# Designing a minibinder for a Mycobacteriaceae twin-arginine translocation pathway signal protein

The target is a Mycobacteriaceae protein annotated as a twin-arginine translocation pathway signal, possibly just one domain of it.

Target sequence: MAVGCAALMLTCGAGWLKFHDAQQREALMAGPEAVRAATESTIAMLSYSSDTVEGDLLPVRDQLTGDFRDSFTTLVNDVVIPSAREKKTFSTATVPAAASVSADSTHALVLVYVNQTTVIADDPPTDTASSVKVALERIDGRWLVSDFTPI

Starting minibinder, 73 residues: QHAAPSLLLLYFLVFKRYKELVKEAKSLSEDEMKEAIRRIVEEVFDELGMDDEYAIEMMQDAFVSALRRKRAQ

Computed backbone of the complex, before any changes:
């Protein structure tokens, strides 16, 4: 009786410690992983050509989650795609800098600096540079964007 | 460097208010909706400290065109 109880407690304790170590490792890697995800998603959301804008933007919804994904999907379908086609808009974005603001195993905040060049029809290119706070959630092992706010 | 918001961010900020307007403005004429959309765009630009009439008109045009397409369906 006593030996069986002790063996069970050691086995459960070892399993608990292994679980805790995995959680700490995920938390330590959350910052860098979330920064990469925020960078990639920001570039994807802001880069498209009038000729291919549906194929450029609709798949990006898979990198997003929650109410933000739904809003992005509706905004893109109702406003961005038709406007880009009608006005012959081309947009490309780069992220010269991004930094983790906070991160744990399930949530992250990333500061992203974005350069965007937009060309409408035959007009001269327009360049913008902005700072954005990107909120992310980790769902099924993937970092998905849940919010996108100006700073 | 004094950055301005990206075009996508402007779209999102206006879109949030546009969605609420469309839900509650089923009986408004197109002219009334154009004015309401203009007000929404101006509010967003004011909150961001932006004063750019060309950009305001561009945003208004995009959302008015979206509304026309939706009502035509």
């Amino acid at each position: 009786m006593a030996v069986g109880c002790a063996a069970l407690m050691l086995t459960c304790g070892a399993g608990w410690l292994k679980f805790h170590d995995a959680q700490q490792r995920e938390a330590l890697m959350a910052g860098p992983e979330a920064v990469r995800a925020a960078t990639e998603s920001t570039i994807a959301m802001l880069s498209y050509s009038s000729d291919t804008v549906e194929g450029d933007l609709l798949p990006v919804r898979d990198q997003l989650t929650g109410d933000f994904r739904d809003s992005f999907t509706t905004l893109v379908n109702d406003v961005v795609i038709p406007s880009a086609r009608e006005k012959k808009t081309f947009s490309t974005a780069t992220v010269p800098a991004a930094a983790s603001v906070s991160a744990d195993s399930t949530h992250a905040l990333v500061l992203v600096y974005v350069n965007q060049t937009t060309v409408i029809a035959d007009d001269p290119p327009t360049d913008t540079a902005s700072s954005v706070k990107v909120a992310l959630e980790r769902i099924d092992g993937r970092w998905l964007v849940s919010d996108f706010t100006p700073i | 460097q004094h950055a301005a918001p990206s075009l996508l961010l402007l779209y999102f900020l206006v879109f949030k208010r546009y969605k609420e307007l469309v839900k509650e403005a089923k009986s408004l004429s197109e002219d009334e909706m154009k004015e309401a959309i203009r007000r929404i765009v101006e509010e967003v630009f004011d909150e961001l400290g932006m004063d750019d009439e060309y950009a305001i008109e561009m945003m208004q045009d995009a959302f008015v065109s979206a509304l026309r397409r939706k009502r035509a369906q």

All structures and binding outcomes here are computer predictions, and none has been checked by experiment.

## Design 1: F15→A and A66→T

With F15→A in the binder's first helix and A66→T in its third, the design is expected to be a much weaker binder than the starting sequence. F15 originally lies against target S71, T74 and L75, and A66 against target V79. After the replacements, the complex cannot be modelled reliably.

Alanine removes a broad aromatic surface, while threonine puts a branched, polar group beside a hydrophobic one. Either could be responsible. The starting sequence remains the parent.

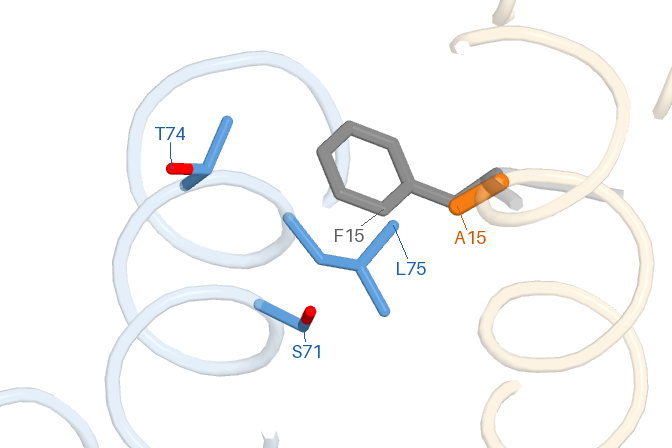
F15→A beside target S71, T74 and L75, with the old side chain in gray, the new one in orange and target residues in blue. These views use one predicted model apiece and draw its polar contacts as dashes; the text counts only contacts that most of the models share.

## Design 2: A3→G and R69→W

Combining A3→G in the binder's N-terminal loop with R69→W in helix 3 gives what is expected to be a weaker binder. A3 rests on target A129, which glycine only grazes. Tryptophan keeps R69's contact with target P82 but loses its hydrogen bond to the backbone of target D78.

Binder S65 gains a hydrogen bond to target E86, and binder F15 trades target S71 for V79, apparently without making up the loss. Arginine's long, flexible reach may suit that backbone better than a rigid ring, though the glycine could also be costly. Neither replacement is kept.

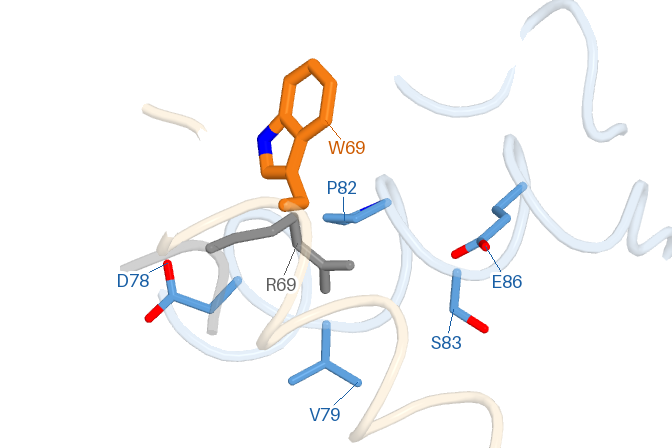
R69→W near target D78, V79, P82, S83 and E86.

## Design 3: L9→M and Y54→R

L9→M in helix 1 and Y54→R in helix 3 are together expected to make a stronger binder. Methionine retains leucine's contacts with target F148 and P150 and also reaches T149. Y54 only brushes target D123, and arginine finds no lasting partner in this model.

A flexible hydrophobic chain may follow the target's strand more closely than leucine does, but the two replacements cannot be separated here. Both enter the parent sequence.

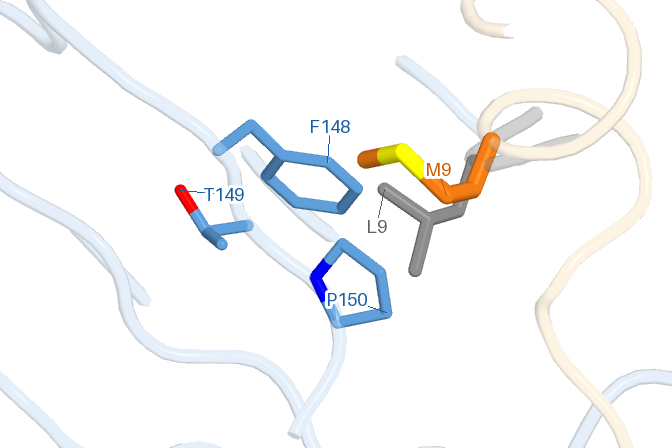
L9→M beside target F148, T149 and P150.

## Design 4: S6→A and L8→A

A weaker binder is expected from S6→A and L8→A, which flank the start of helix 1. Position 6 moves from target L46 to Q116. L8 sits against target M45 and L46, whereas alanine there makes no consistent contact.

The binder also shifts. Its M9 loses target T149, and its Y11 loses both target V80 and a hydrogen bond to S83. Position 8 may be an anchor that positions its neighbours, although the serine replacement could contribute too. The parent sequence stays as it is.

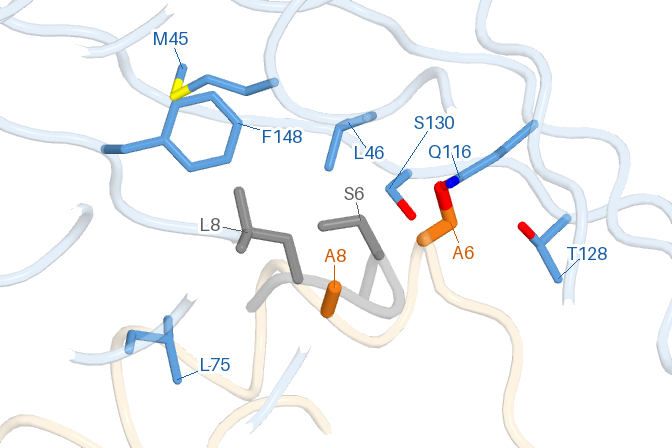
L8→A and S6→A among target M45, L46, L75, Q116, T128, S130 and F148.

## Design 5: M58→V

The single replacement M58→V in helix 3 is expected to yield a stronger binder. Both side chains touch target I120, so the direct contact does not explain the gain.

Nearby, binder D61 now rests against target K87, and binder R54 approaches that same lysine despite their matching charges. Perhaps the compact valine lets the helix settle closer. V58 joins the parent sequence.

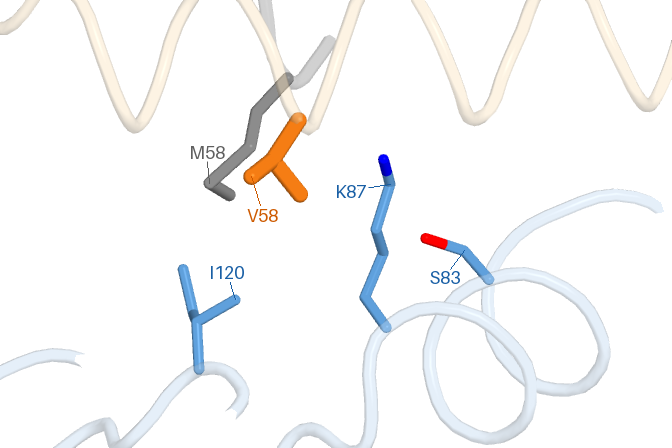
M58→V with target S83, K87 and I120.

## Design 6: R54→E, F63→Q and R69→K

Three replacements in helix 3, R54→E, F63→Q and R69→K, produce what is expected to be a far weaker binder. In the parent, R54 now forms a salt bridge with target D123, F63 covers target V79, and R69 touches target P82 while hydrogen bonding to the D78 backbone. The variant has no dependable predicted arrangement on the target.

Glutamate could repel D123, glutamine offers V79 a polar neighbour, and lysine lacks arginine's spread of hydrogen bond donors. Any of these might matter, and all three replacements are dropped.

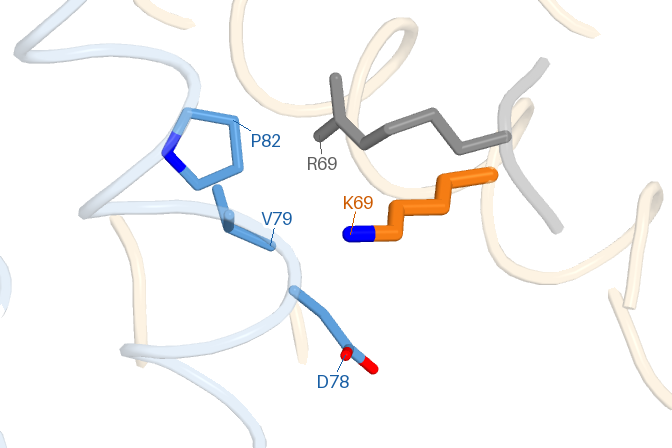
R69→K near target D78, V79 and P82, with the variant laid onto the earlier design's pose.

## Design 7: Y11→L

Y11→L, in helix 1, leaves the design expected to be a weaker binder. Tyrosine spans target L75, V79 and V80, while leucine reaches only L75. Elsewhere, binder A4 loses a backbone hydrogen bond with target A129, binder S6 leaves target L46, and binder D61 loses its close fit against target K87.

Being hydrophobic seems insufficient here, since covering this patch probably takes the length and breadth of a ring. The parent keeps Y11.

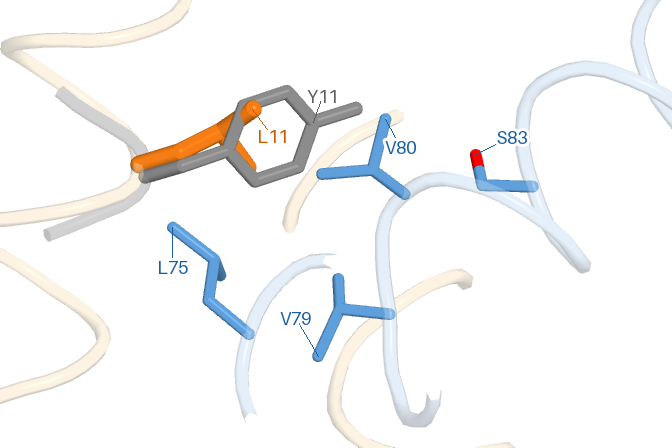
Y11→L beside target L75, V79, V80 and S83.

## Design 8: L7→I

L7→I, at the start of helix 1, is expected to make a weaker binder. Leucine lightly touches target Y48, Q116 and T118, and isoleucine is similarly loose against Q116, T118 and I120.

The larger changes lie around it. Binder S6 swaps target L46 for a hydrogen bond to Q116, and binder L8 gains target V80, but binder A4 loses its backbone bond to target A129 and binder F12 loses target S71. Isoleucine branches right beside the backbone, which may disturb the turn from loop into helix. L7 stays.

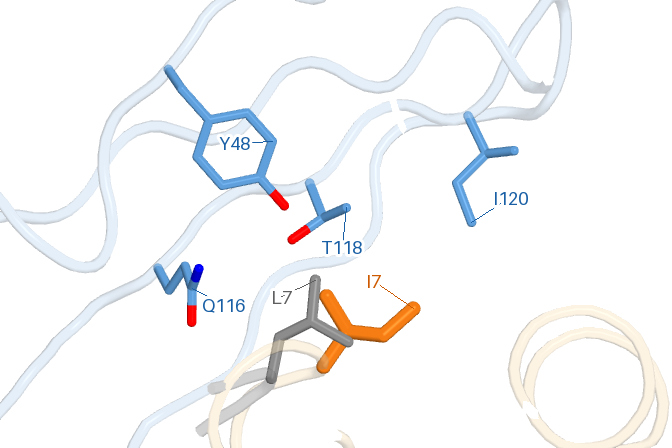
L7→I near target Y48, Q116, T118 and I120.

## Design 9: L7→Y

With L7→Y at the same position, the design is expected to bind about as well as the parent sequence. Where leucine skims target Y48, Q116 and T118, tyrosine skims only Q116.

This side chain seems to add little direct grip. Tolerance of a big ring also fits the idea that isoleucine's problem is its branching, which tyrosine does not share. The parent again retains leucine.

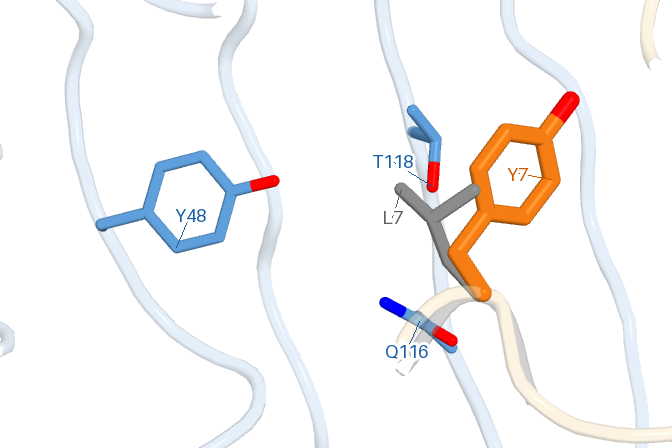
L7→Y near target Y48, Q116 and T118.

## Design 10: L8→I and V58→M

Pairing L8→I in helix 1 with V58→M in helix 3 results in an expected weaker binder. Isoleucine keeps leucine's contact with target L46 but gives up M45. Methionine touches target I120 just as valine does, and binder R54 is no longer close to target K87.

V58→M undoes the favorable replacement in design 5, so it could account for the decline without any help from isoleucine. Neither is adopted.

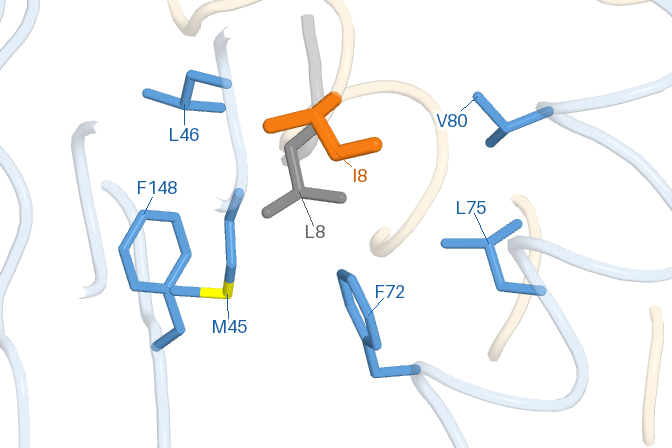
L8→I among target M45, L46, F72, L75, V80 and F148.

## Design 11: M9→E and L48→W

M9→E in helix 1 plus L48→W in helix 2 is expected to be a stronger binder. Glutamate preserves methionine's contacts with target F148 and P150 and adds V132 and T149. L48 has no regular partner, but tryptophan reaches target P150.

Binder F15 also gains target V79. Meanwhile, binder A4 loses its backbone bond to target A129, binder S6 leaves target L46, and binder R54 moves away from target K87.

Aromatic rings stack well on proline, and glutamate's carbon stem can lie along hydrophobic groups despite its charged tip. Either may drive the gain, and both pass into the parent sequence.

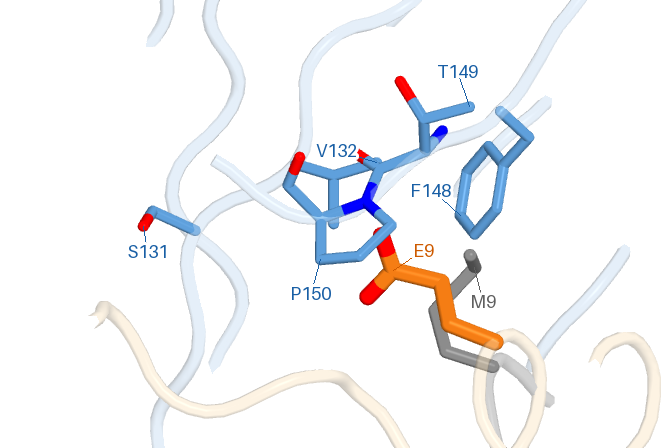
M9→E beside target S131, V132, F148, T149 and P150.

## Design 12: Q1→S, A4→G and L8→M

A stronger binder is expected when Q1→S and A4→G in the N-terminal loop accompany L8→M in helix 1. Q1 has no settled contact, while serine lies against target D127. A4 only grazes target A129, S130 and S131, while glycine forms a backbone hydrogen bond with A129. Position 8 keeps target L46 and exchanges M45 and F148 for Y48 and V80.

Binder H2 gains backbone hydrogen bonds with target D127 and A129, and binder S6 bonds to target Q116. Some contacts lapse: binder P5 with target P150, binder E9 with target T149, and binder F12 with target S71.

The loop now pairs with the target's strand much as an extra strand would. Glycine's flexibility may allow this, but no replacement is tested alone. All three are carried forward.

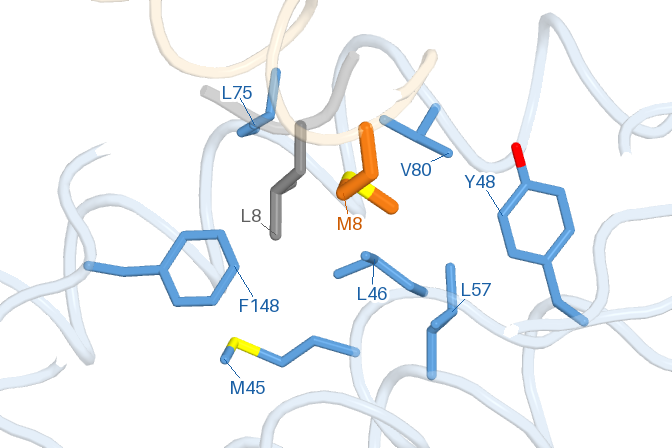
L8→M among target M45, L46, Y48, L57, L75, V80 and F148.

## Design 13: A66→I

After A66→I in helix 3, the design is expected to be a weaker binder. Alanine just skirts target D78 and V79, and isoleucine presses on V79. Yet binder L7, on another helix, loses its backbone hydrogen bond to target Q116.

The extra bulk may nudge the whole binder out of place, so a firmer local contact can come at a cost elsewhere. That would also fit the branched threonine in design 1. A66 remains in the parent.

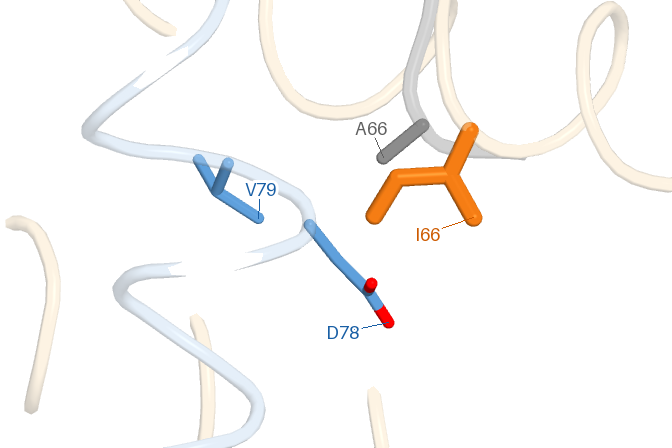
A66→I beside target D78 and V79.

## Design 14: Y11→F and A62→G

Y11→F in helix 1 and A62→G in helix 3 leave expected binding essentially unchanged. Phenylalanine covers target L75, V79 and V80 as tyrosine does, without the hydrogen bond to S83. Position 62 stays at the fringe of target V79 and S83.

Binder L7 loses its bond to target Q116, binder M8 loses target Y48, and binder E9 loses target V132, all at little apparent net cost. Set beside design 7, this suggests that the ring at position 11 matters more than its hydroxyl. The parent sequence is retained.

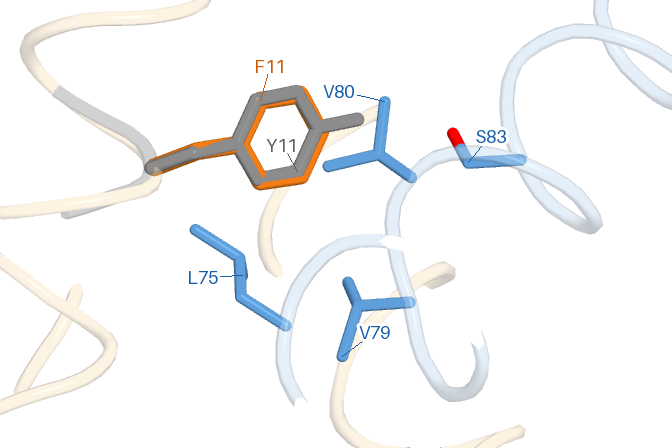
Y11→F beside target L75, V79, V80 and S83.

## Design 15: S1→Y and R54→W

Placing S1→Y at the N-terminus and R54→W in helix 3 is expected to give a weaker binder. Tyrosine keeps serine's contact with target D127, adds A129 and hydrogen bonds to N115. Tryptophan keeps arginine's contact with target I120 and adds T126. It removes the like-charge encounter with target K87, but also the salt bridge to D123.

Binder V58 loses target I120, and binder L7 loses its bond to target Q116. The missing salt bridge and displaced valine may outweigh the new contacts, though either replacement could be at fault. Both are discarded.

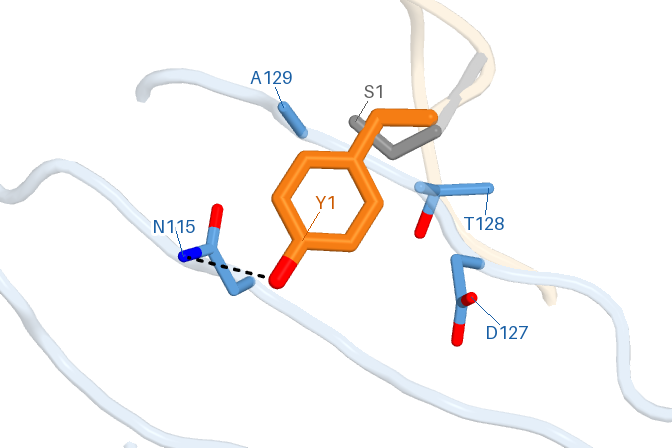
S1→Y near target N115, D127, T128 and A129.

## Design 16: E9→K and A66→I

With E9→K in helix 1 and A66→I in helix 3, a much weaker binder is expected. In the parent, E9 hydrogen bonds to target S130 and lies against V132, F148 and P150, while A66 sits lightly by target D78 and V79. No trustworthy complex emerges for the variant.

A66→I alone causes a smaller decline in design 13, which suggests that lysine adds harm of its own. Leucine and methionine both fit at position 9, so a negative charge seems unnecessary, but a long, positively charged chain may sit badly there. The parent sequence stands.

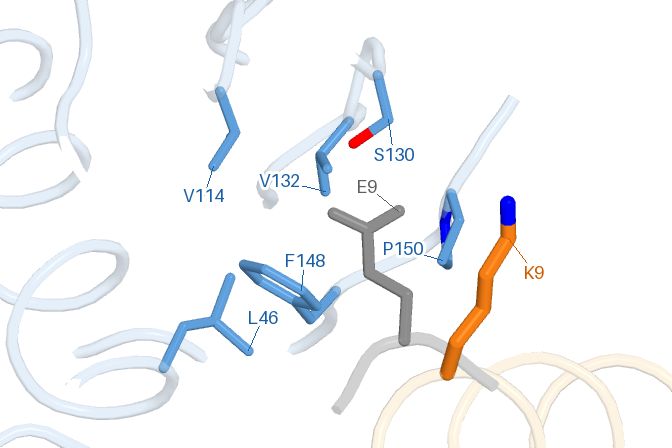
E9→K among target L46, V114, S130, V132, F148 and P150.

## The best design

Design 12 is the best overall. It has a confidently predicted interface and is expected to be a far stronger binder than the starting sequence. Its accumulated replacements are Q1→S, A4→G, L8→M, L9→E, L48→W, Y54→R and M58→V.

Final sequence: SHAGPSLMELYFLVFKRYKELVKEAKSLSEDEMKEAIRRIVEEVFDEWGMDDERAIEVMQDAFVSALRRKRAQ

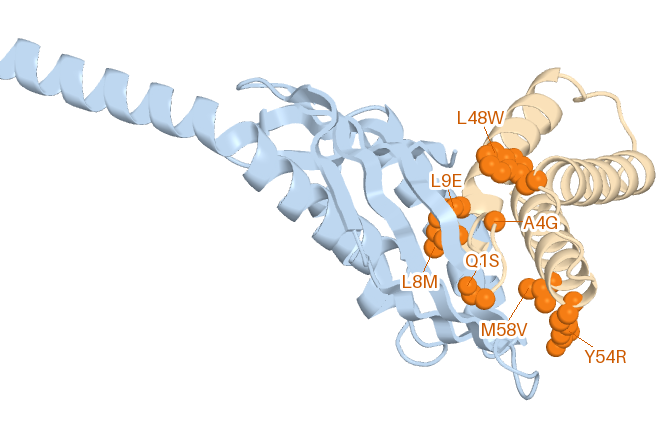
The whole final complex, with the target in pale blue, the binder in pale orange and side chains that differ from the start as orange spheres.

## What this target wants from a binder

The predictions favor a hydrophobic, largely aromatic face on helix 1. Binder position 11 needs a ring to span target L75, V79 and V80. Binder F12 meets target F68, F72, L75 and F148, and binder F15 covers target S71, T74 and L75. Methionine or leucine at position 8 reaches target L46.

Along the target's strands, the favored binder has small residues at positions 1 and 4, in a loop that pairs backbone to backbone with target D127 and A129. Its E9 and W48 flank target P150. These preferences come from grouped replacements, so their individual value is uncertain.

On helix 3, the models favor compact valine at 58 beside target I120 and alanine at 66. The best design also keeps F63 against target L75 and V79, salt bridges from R54 to target D123 and from D61 to target K87, and R69 bonded to the backbone of target D78.

The predictions argue against isoleucine at binder positions 7 and 66, leucine at 11 and probably lysine at 9. Designs that trim position 8 or 15 to alanine, or replace either arginine, also fare poorly, though always alongside other changes.